A binder for the Ecp2 effector domain-containing protein from Sordaria faces a mixed surface: a helical patch where methionine and tyrosine side chains lie among charged and polar groups. The chemical problem is to cover the greasy parts while giving polar groups partners that make up for the water they lose. Every structure and binding outcome here is a computational estimate, and none has been measured.

The target sequence: MRVSTLMTVVASTIGLANATAIPANTTLSARDWPVLDATAGDWSVACTKDFDPPADNNHGTAVTMEIYYGINYLRTVPGQPEEHRNVCGRVSCSWKSAIYWCNEEKDHGLRLASYGDIADGAQAIMDKCEDGTDLRGKAVTSSGDGKKWSVVVVKAKC

The starting binder, a 94-residue minibinder: MSKKEKFNKEAYKRYKELKKKLDEIVEEIKNSGKLSDEEIMKLLKRYLKVVKEINKVLQKLPLSRKSKQEIYKEMLEKGAPVFKLYQKIKEKNQ

In silico complex, binder last:
């Protein structure tokens, strides 16, 4: 049952609305982005309300056990997540509990080495921010070459 | 034996020890028909703590990402009874 809700492996680097006029400068695709160093640096973790959530008005907390499941799930997922500049993608959602990752760079896309890197960020949030059954937080890191990205754990509609 | 070979041997031994602990916890949970919801949640937390330790050890082993993913898939499958039990507790609280 929960397996069927593991649907959102996709790095949503796309919007159909990205279909654009045909200017010569419409871009190199996100798919040409170099893969970031898999050894993410230290995590800077903020709990609760000290960040803007990726979705509208998501100030609620996630359910801790659903995030544990999401963390374990993400470590099984093949492929390399991608996100356009300043965009968050949702990579897990179960029982109103979601994990996102966000490209914090303002002017270029990022590609992570694995979904396990996102799971590491969610684990860092779990380690610092868990309060019984509730969990909400954001973990920010930099790659070896200074590229900034983050993981967010919040309540969300699945 | 080289320093690298000794390090890898020790990490692999630790992984096997943790895997045994994980299997034991799964068996406790499978046999948990008379445990309270609180006792079940304690077992689930212990299970997840062991999974976290396994992840730390796997990061030390010279395994490909694909090989690590296969190990995580096996652990997720073995843990399915853990999450089914948790789902029953959650449904009672709906």
């Amino acid at each position: 049952m929960r397996v069927s809700t593991l649907m959102t492996v996709v790095a949503s680097t796309i919007g159909l609305a990205n279909a654009t006029a045909i200017p010569a400068n419409t871009t190199l695709s996100a798919r040409d982005w170099p893969v970031l160093d898999a050894t993410a640096g230290d995590w800077s973790v903020a709990c609760t309300k000290d960040f803007d959530p990726p979705a509208d008005n998501n100030h609620g907390t996630a359910v801790t056990m659903e995030i544990y499941y999401g963390i374990n799930y993400l470590r099984t997922v093949p492929g390399q997540p991608e996100e356009h500049r300043n965009v968050c993608g949702r990579v897990s959602c179960s029982w109103k509990s979601a994990i996102y990752w966000c490209n914090e760079e303002k002017d270029h896309g990022l590609r992570l080495a694995s979904y396990g890197d996102i799971a590491d960020g969610a684990q860092a949030i779990m380690d610092k921010c868990e309060d019984g059954t509730d969990l909400r937080g954001k973990a920010v890191t930099s790659s070896g070459d200074g590229k900034k990205w983050s993981v967010v754990v919040v309540k969300a509609k699945c | 034996m080289s320093k690298k070979e000794k390090f890898n041997k020790e990490a692999y031994k630790r992984y096997k020890e943790l895997k045994k602990k994980l299997d034991e916890i799964v068996e406790e949970i499978k046999n948990s028909g008379k445990l309270s919801d609180e006792e079940i949640m304690k077992l689930l937390k212990r299970y997840l703590k062991v999974v976290k330790e396994i992840n730390k050890v796997l990061q030390k082993l010279p395994l490909s990402r694909k090989s690590k993913q296969e190990i995580y898939k096996e652990m997720l499958e073995k843990g399915a009874p853990v999450f089914k039990l948790y789902q029953k507790i959650k449904e009672k609280n709906q």

The binder meets the target with its second and third helices. Each replacement is made in the binder, on the best version so far, called the working design.

Is K16->D + F83->L an upgrade or a downgrade for binding? A predicted downgrade, so the start remains the working design. Binder K16 has no stable contact, while F83, in the third helix, rests against target Y69. Leucine offers less surface than that ring, but the variant cannot be placed reliably, leaving the cause open.

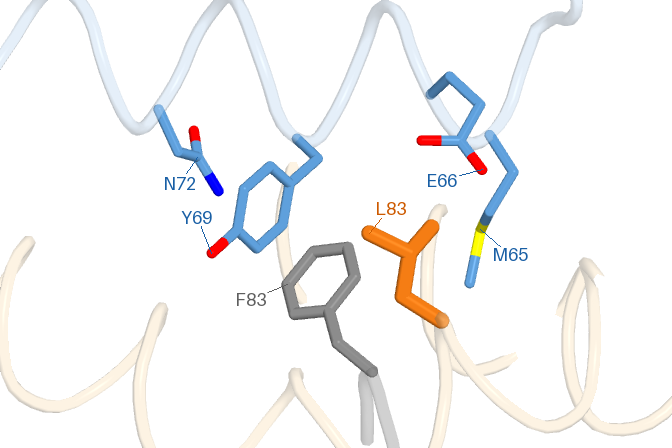
F83->L beside target M65, E66, Y69 and N72, with the old side chain gray, the new one orange and target residues blue. These views use one predicted model apiece and draw its polar contacts as dashes; the text follows the consensus of the predictions, so the two can differ.

How does K52->Q + R65->N + K90->R compare with the working design? It is predicted to bind better, and all three replacements are kept. In the second helix, Q52 trades lysine's salt bridge to target D127 for a hydrogen bond to target Q123, a natural pairing of amides. R90 preserves the salt bridge to target E66 and lies against target W95, which may suit its flat guanidinium group. Binder N65 gives up only glancing contacts. No single replacement can claim the gain.

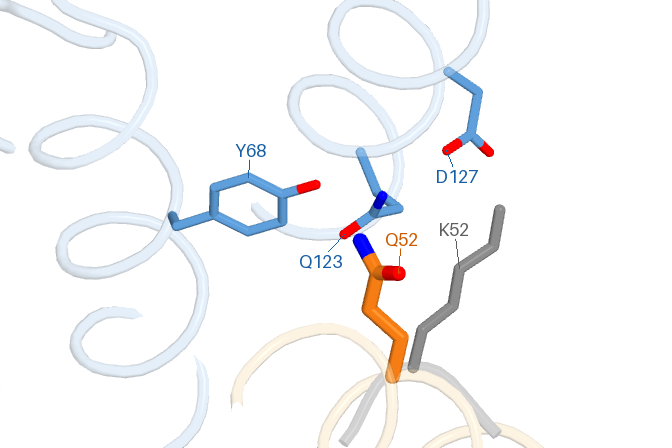
K52->Q with target Y68, Q123 and D127.

Is the interaction likely to be reinforced by K19->E + E91->D? Yes, it is predicted to be reinforced, and both carry forward. Binder position 19 makes no lasting contact either way, and D91 only grazes target W95. Elsewhere, binder K45 now leans on target M65. These small changes hardly explain the result.

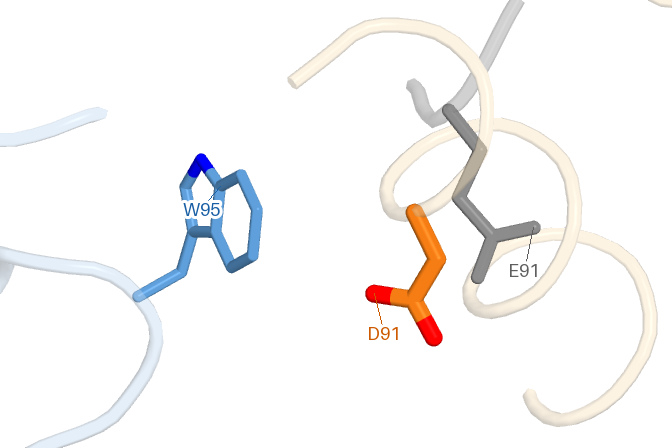
E91->D with target W95.

Does L44->V + Q59->K + R90->Y make a worse binder? Yes, it is predicted to bind worse and is set aside. V44 still touches target M65, and K59 gains a salt bridge to target D120. Y90 lies against target V63 and W95 but has no charge to offer target E66. The binder shifts, and its Q52 loses the hydrogen bond to target Q123. The lost polar pairs may outweigh the new one.

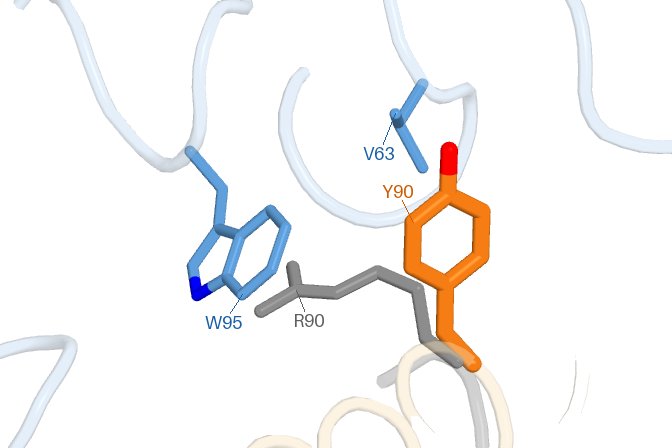
R90->Y with target V63 and W95, the old binder overlaid on the new pose.

Is K73->R + Y86->R affinity-enhancing, affinity-reducing or neutral? Strongly affinity-reducing in the prediction, so it is dropped. Binder K73 lies against target T76, while Y86 covers target M65 and E66 and hydrogen-bonds to the latter. No dependable pose emerges for the variant. Losing the tyrosine, with its rigid ring and well-placed hydroxyl, seems the more disruptive change.

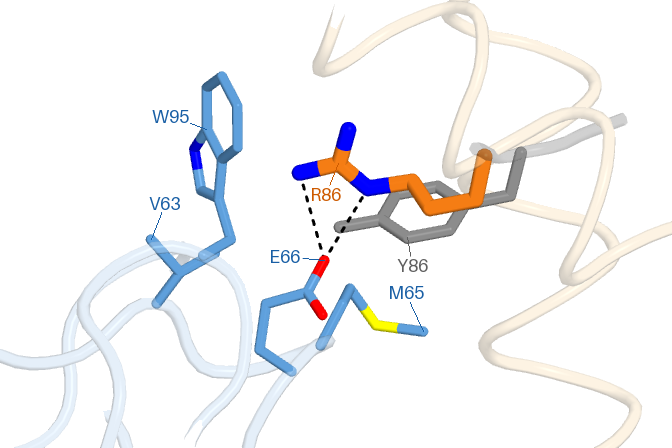
Y86->R with target V63, M65, E66 and W95.

Would K45->M + R90->E be an upgrade or a downgrade? A large predicted downgrade, which is discarded. Binder K45 and R90 form salt bridges with target E130 and E66, respectively, and neither new residue can do so. Glutamate at 90 would also face a like charge. Repulsion is plausible, although the variant has no trustworthy pose in which to check it.

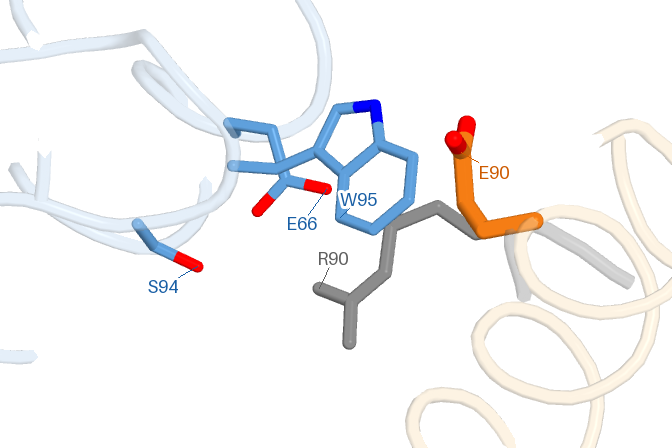
R90->E with target E66, S94 and W95, the variant overlaid on the earlier pose.

How does K49->R + E70->K + K73->M measure up to the working design? It is predicted to bind less well and is not kept. R49 brushes target Y68 as lysine does, K70 finds no steady partner, and M73 still rests on target T76. Binder K45 loses touch with target M65, but the contacts offer little further explanation.

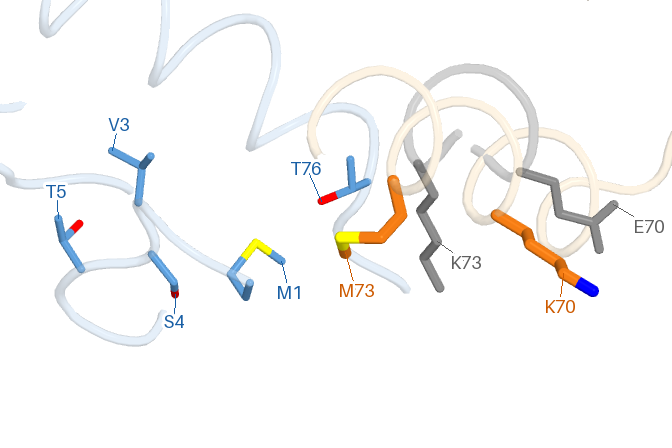
K73->M and E70->K with target M1, V3, S4, T5 and T76.

Is K45->W + E74->A + Y86->F likely to strengthen the interaction? No, it is expected to weaken it greatly, and the working design stands. W45 spreads over target T64, M65 and Y68 but forfeits the salt bridge to target E130. F86 keeps its packing yet lacks the hydroxyl that bonds to target E66. Binder position 74 stays out of contact. Extra ring surface apparently fails to compensate, even with a new hydrogen bond from binder Q52 to target Y68.

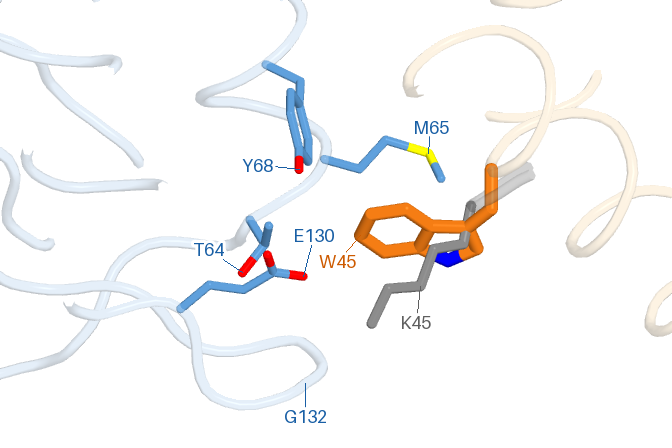
K45->W with target T64, M65, Y68, E130 and G132.

Is the binder worse after Q52->K + F83->L? Yes, it is predicted to bind far worse, and neither replacement is kept. K52 regains the salt bridge to target D127 but loses the hydrogen bond to target Q123 and the packing on target Y68. L83 still meets target Y69. Binder K45 and V51 also lose their packing against target M65 and N72, so the damage may be spread across the interface.

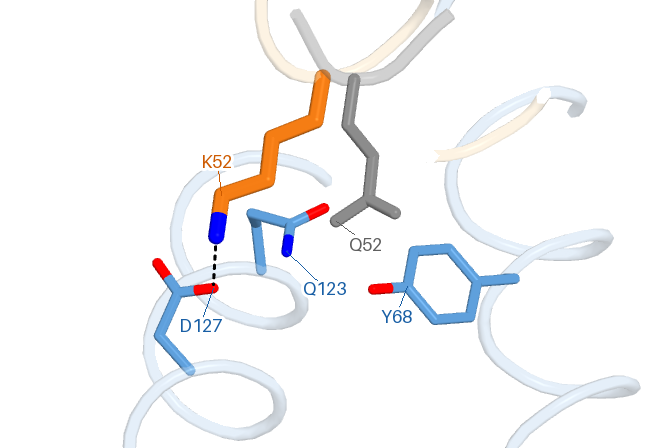
Q52->K with target Y68, Q123 and D127.

Does E74->L + V82->S + F83->L enhance affinity, reduce it or leave it alone? It is predicted to enhance it, giving a new working design. Binder V82 has no steady contact, whereas S82 hydrogen-bonds to target Y69 through both backbone and side chain. L83 stays against that tyrosine, and as the pose shifts binder L48 joins it. L74 remains out of contact. Leucine at 83 has accompanied losses before, so its value seems to depend on context, perhaps on the small polar neighbour.

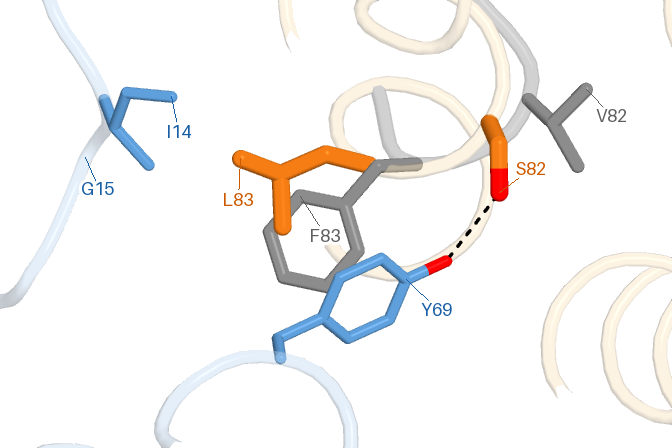
F83->L and V82->S with target I14, G15 and Y69, the old binder overlaid on the new pose.

Does E77->K + Q94->E count as an upgrade or a downgrade? Neither; it is a predicted sideways move and is not adopted. Binder position 77 has no persistent partner with either charge. At the binder's tip, E94 rests on target W95 as glutamine does, which suggests that this contact does not need the amide. The pose moves without evident benefit.

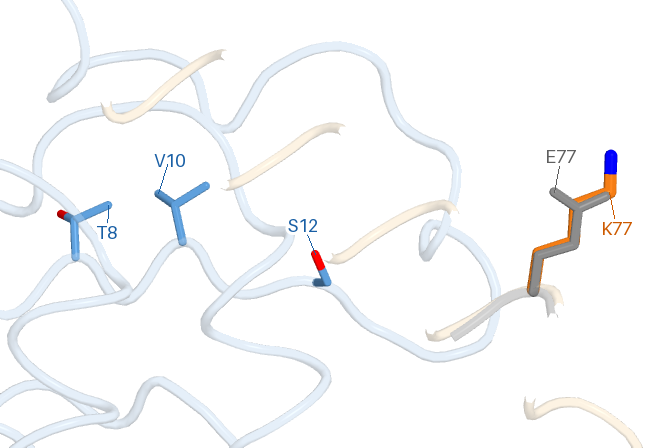
E77->K with target T8, V10 and S12.

How does Q52->K + Q69->V fare against the working design? It is expected to roughly match it, so nothing changes. In a shifted pose, K52 loses target Q123 and pairs with target E130, which binder K45 releases. V69 still touches target T76 but cannot hydrogen-bond to its backbone as glutamine does. Binder N55 gains a hydrogen bond to target N72. The exchanges seem to balance, so lysine at 52 is not always costly.

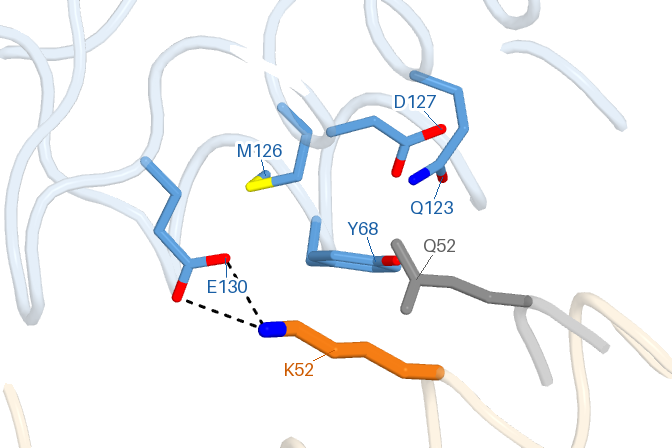
Q52->K with target Y68, Q123, M126, D127 and E130.

Is Q59->K + L76->N likely to reinforce binding? Yes, that is the prediction, and both join the working design. Binder Q59 only skims target R75 and D120, while K59 forms a salt bridge with the aspartate. N76 gives up leucine's packing on target T76, stays against target N72 and hydrogen-bonds to that residue's backbone. Both add polar pairings, though K59 also appeared in a design predicted to be weaker and cannot be credited alone.

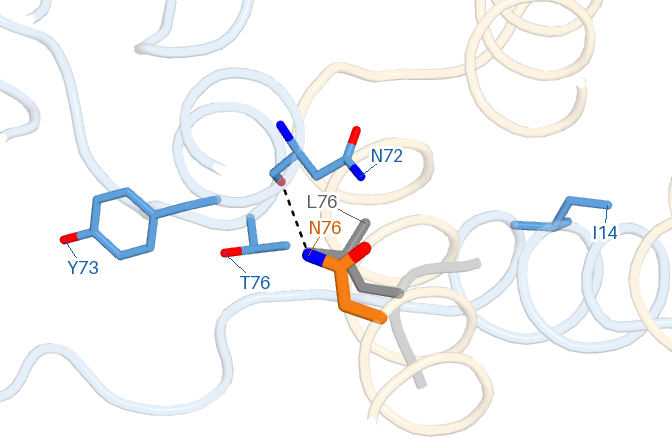
L76->N with target I14, N72, Y73 and T76.

Does L61->I + S67->Q leave a worse binder? No, it is predicted to bind about the same, and it is passed over. I61, in a binder loop, now grazes target L6, and Q67 hydrogen-bonds to target T13. Binder Y15 and E19 also reach target L6 and S4. Contacts with this N-terminal stretch, outside the main patch, seem to add little.

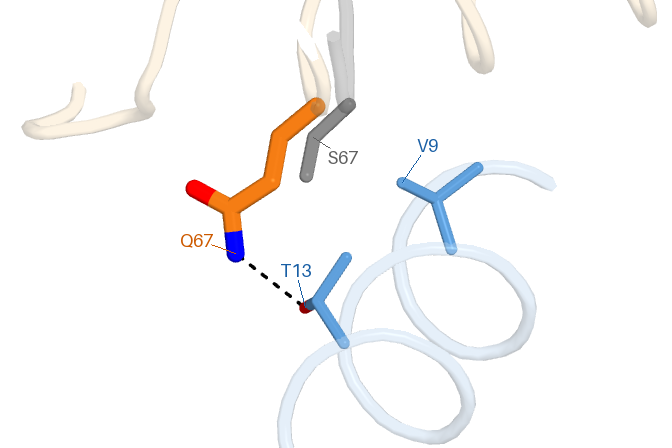
S67->Q with target V9 and T13.

Is K16->D + L48->N + S67->Q enhancing, reducing or neutral for affinity? Neutral in the prediction, and the working design stays. D16 and Q67 make no stable contacts. As the pose shifts, N48 loses leucine's hold on target M65, remains against target Y68 and Y69, and hydrogen-bonds to target Y69 and N72. The polar gains may offset the lost hydrophobic contact.

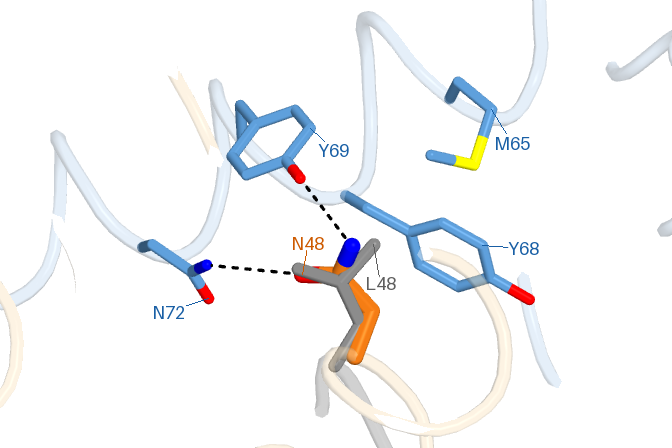
L48->N with target M65, Y68, Y69 and N72.

Is Y12->K + K45->Y an upgrade or a downgrade? Neither; the prediction is about level, and it is not taken up. Binder position 12 has no steady contact before or after. In a shifted pose, Y45 keeps target Y68 and adds packing on target M65 in place of the salt bridge to target E130. That bridge thus appears replaceable here, hinting that the earlier large losses involving position 45 owe more to the accompanying replacements at 86 and 90.

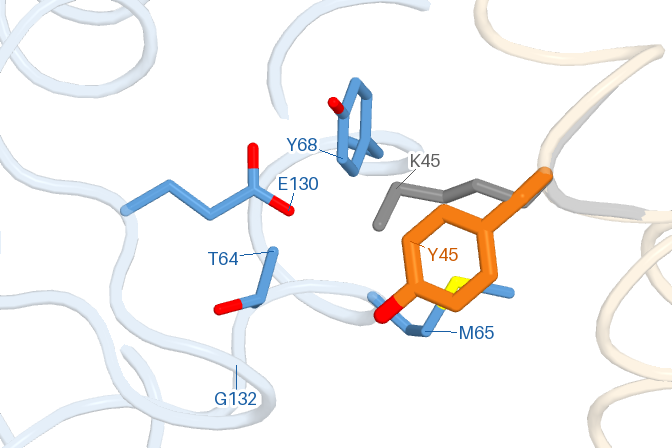
K45->Y with target T64, M65, Y68, E130 and G132, the old binder overlaid on the new pose.

The best design overall is the one reached with Q59->K + L76->N. It is predicted to bind far better than the start, with a confidently modelled interface.

Its sequence: MSKKEKFNKEAYKRYKELEKKLDEIVEEIKNSGKLSDEEIMKLLKRYLKVVQEINKVLKKLPLSNKSKQEIYKLMNEKGAPSLKLYQKIRDKNQ

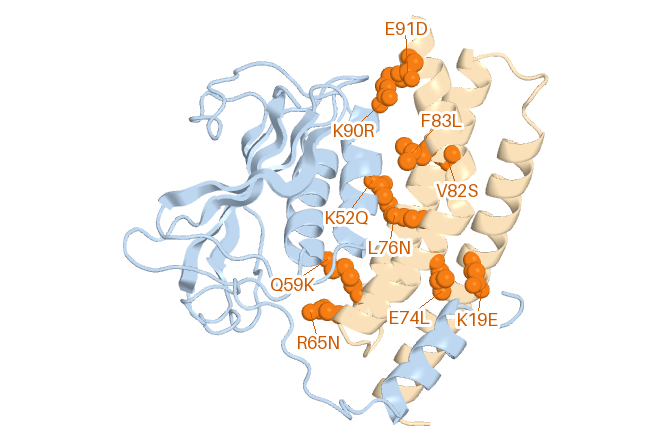
The final complex, with the target pale blue, the binder pale orange and side chains that differ from the start as orange spheres.

What does this target want? The predictions favor hydrophobic cover for target M65, Y68 and Y69, supplied by binder M41, L48, L83 and Y86, although asparagine appears tolerated at 48. Around that patch they favor matched polar partners: binder S82 for target Y69, Q52 for target Q123, N55 for target R75, N76 for the backbone of target N72, and K59 for target D120. Binder position 45 accepts lysine or tyrosine against target Y68, while binder Y72 and K73 rest on target R75 and T76.

The most sensitive region appears to be around target E66 and W95, where the predictions favor tyrosine at binder position 86 and a positive side chain at 90. They argue against removing that hydroxyl, neutralising or reversing that charge, or counting on contacts with the target's N-terminal stretch. Because replacements always come in groups, each of these preferences remains an inference.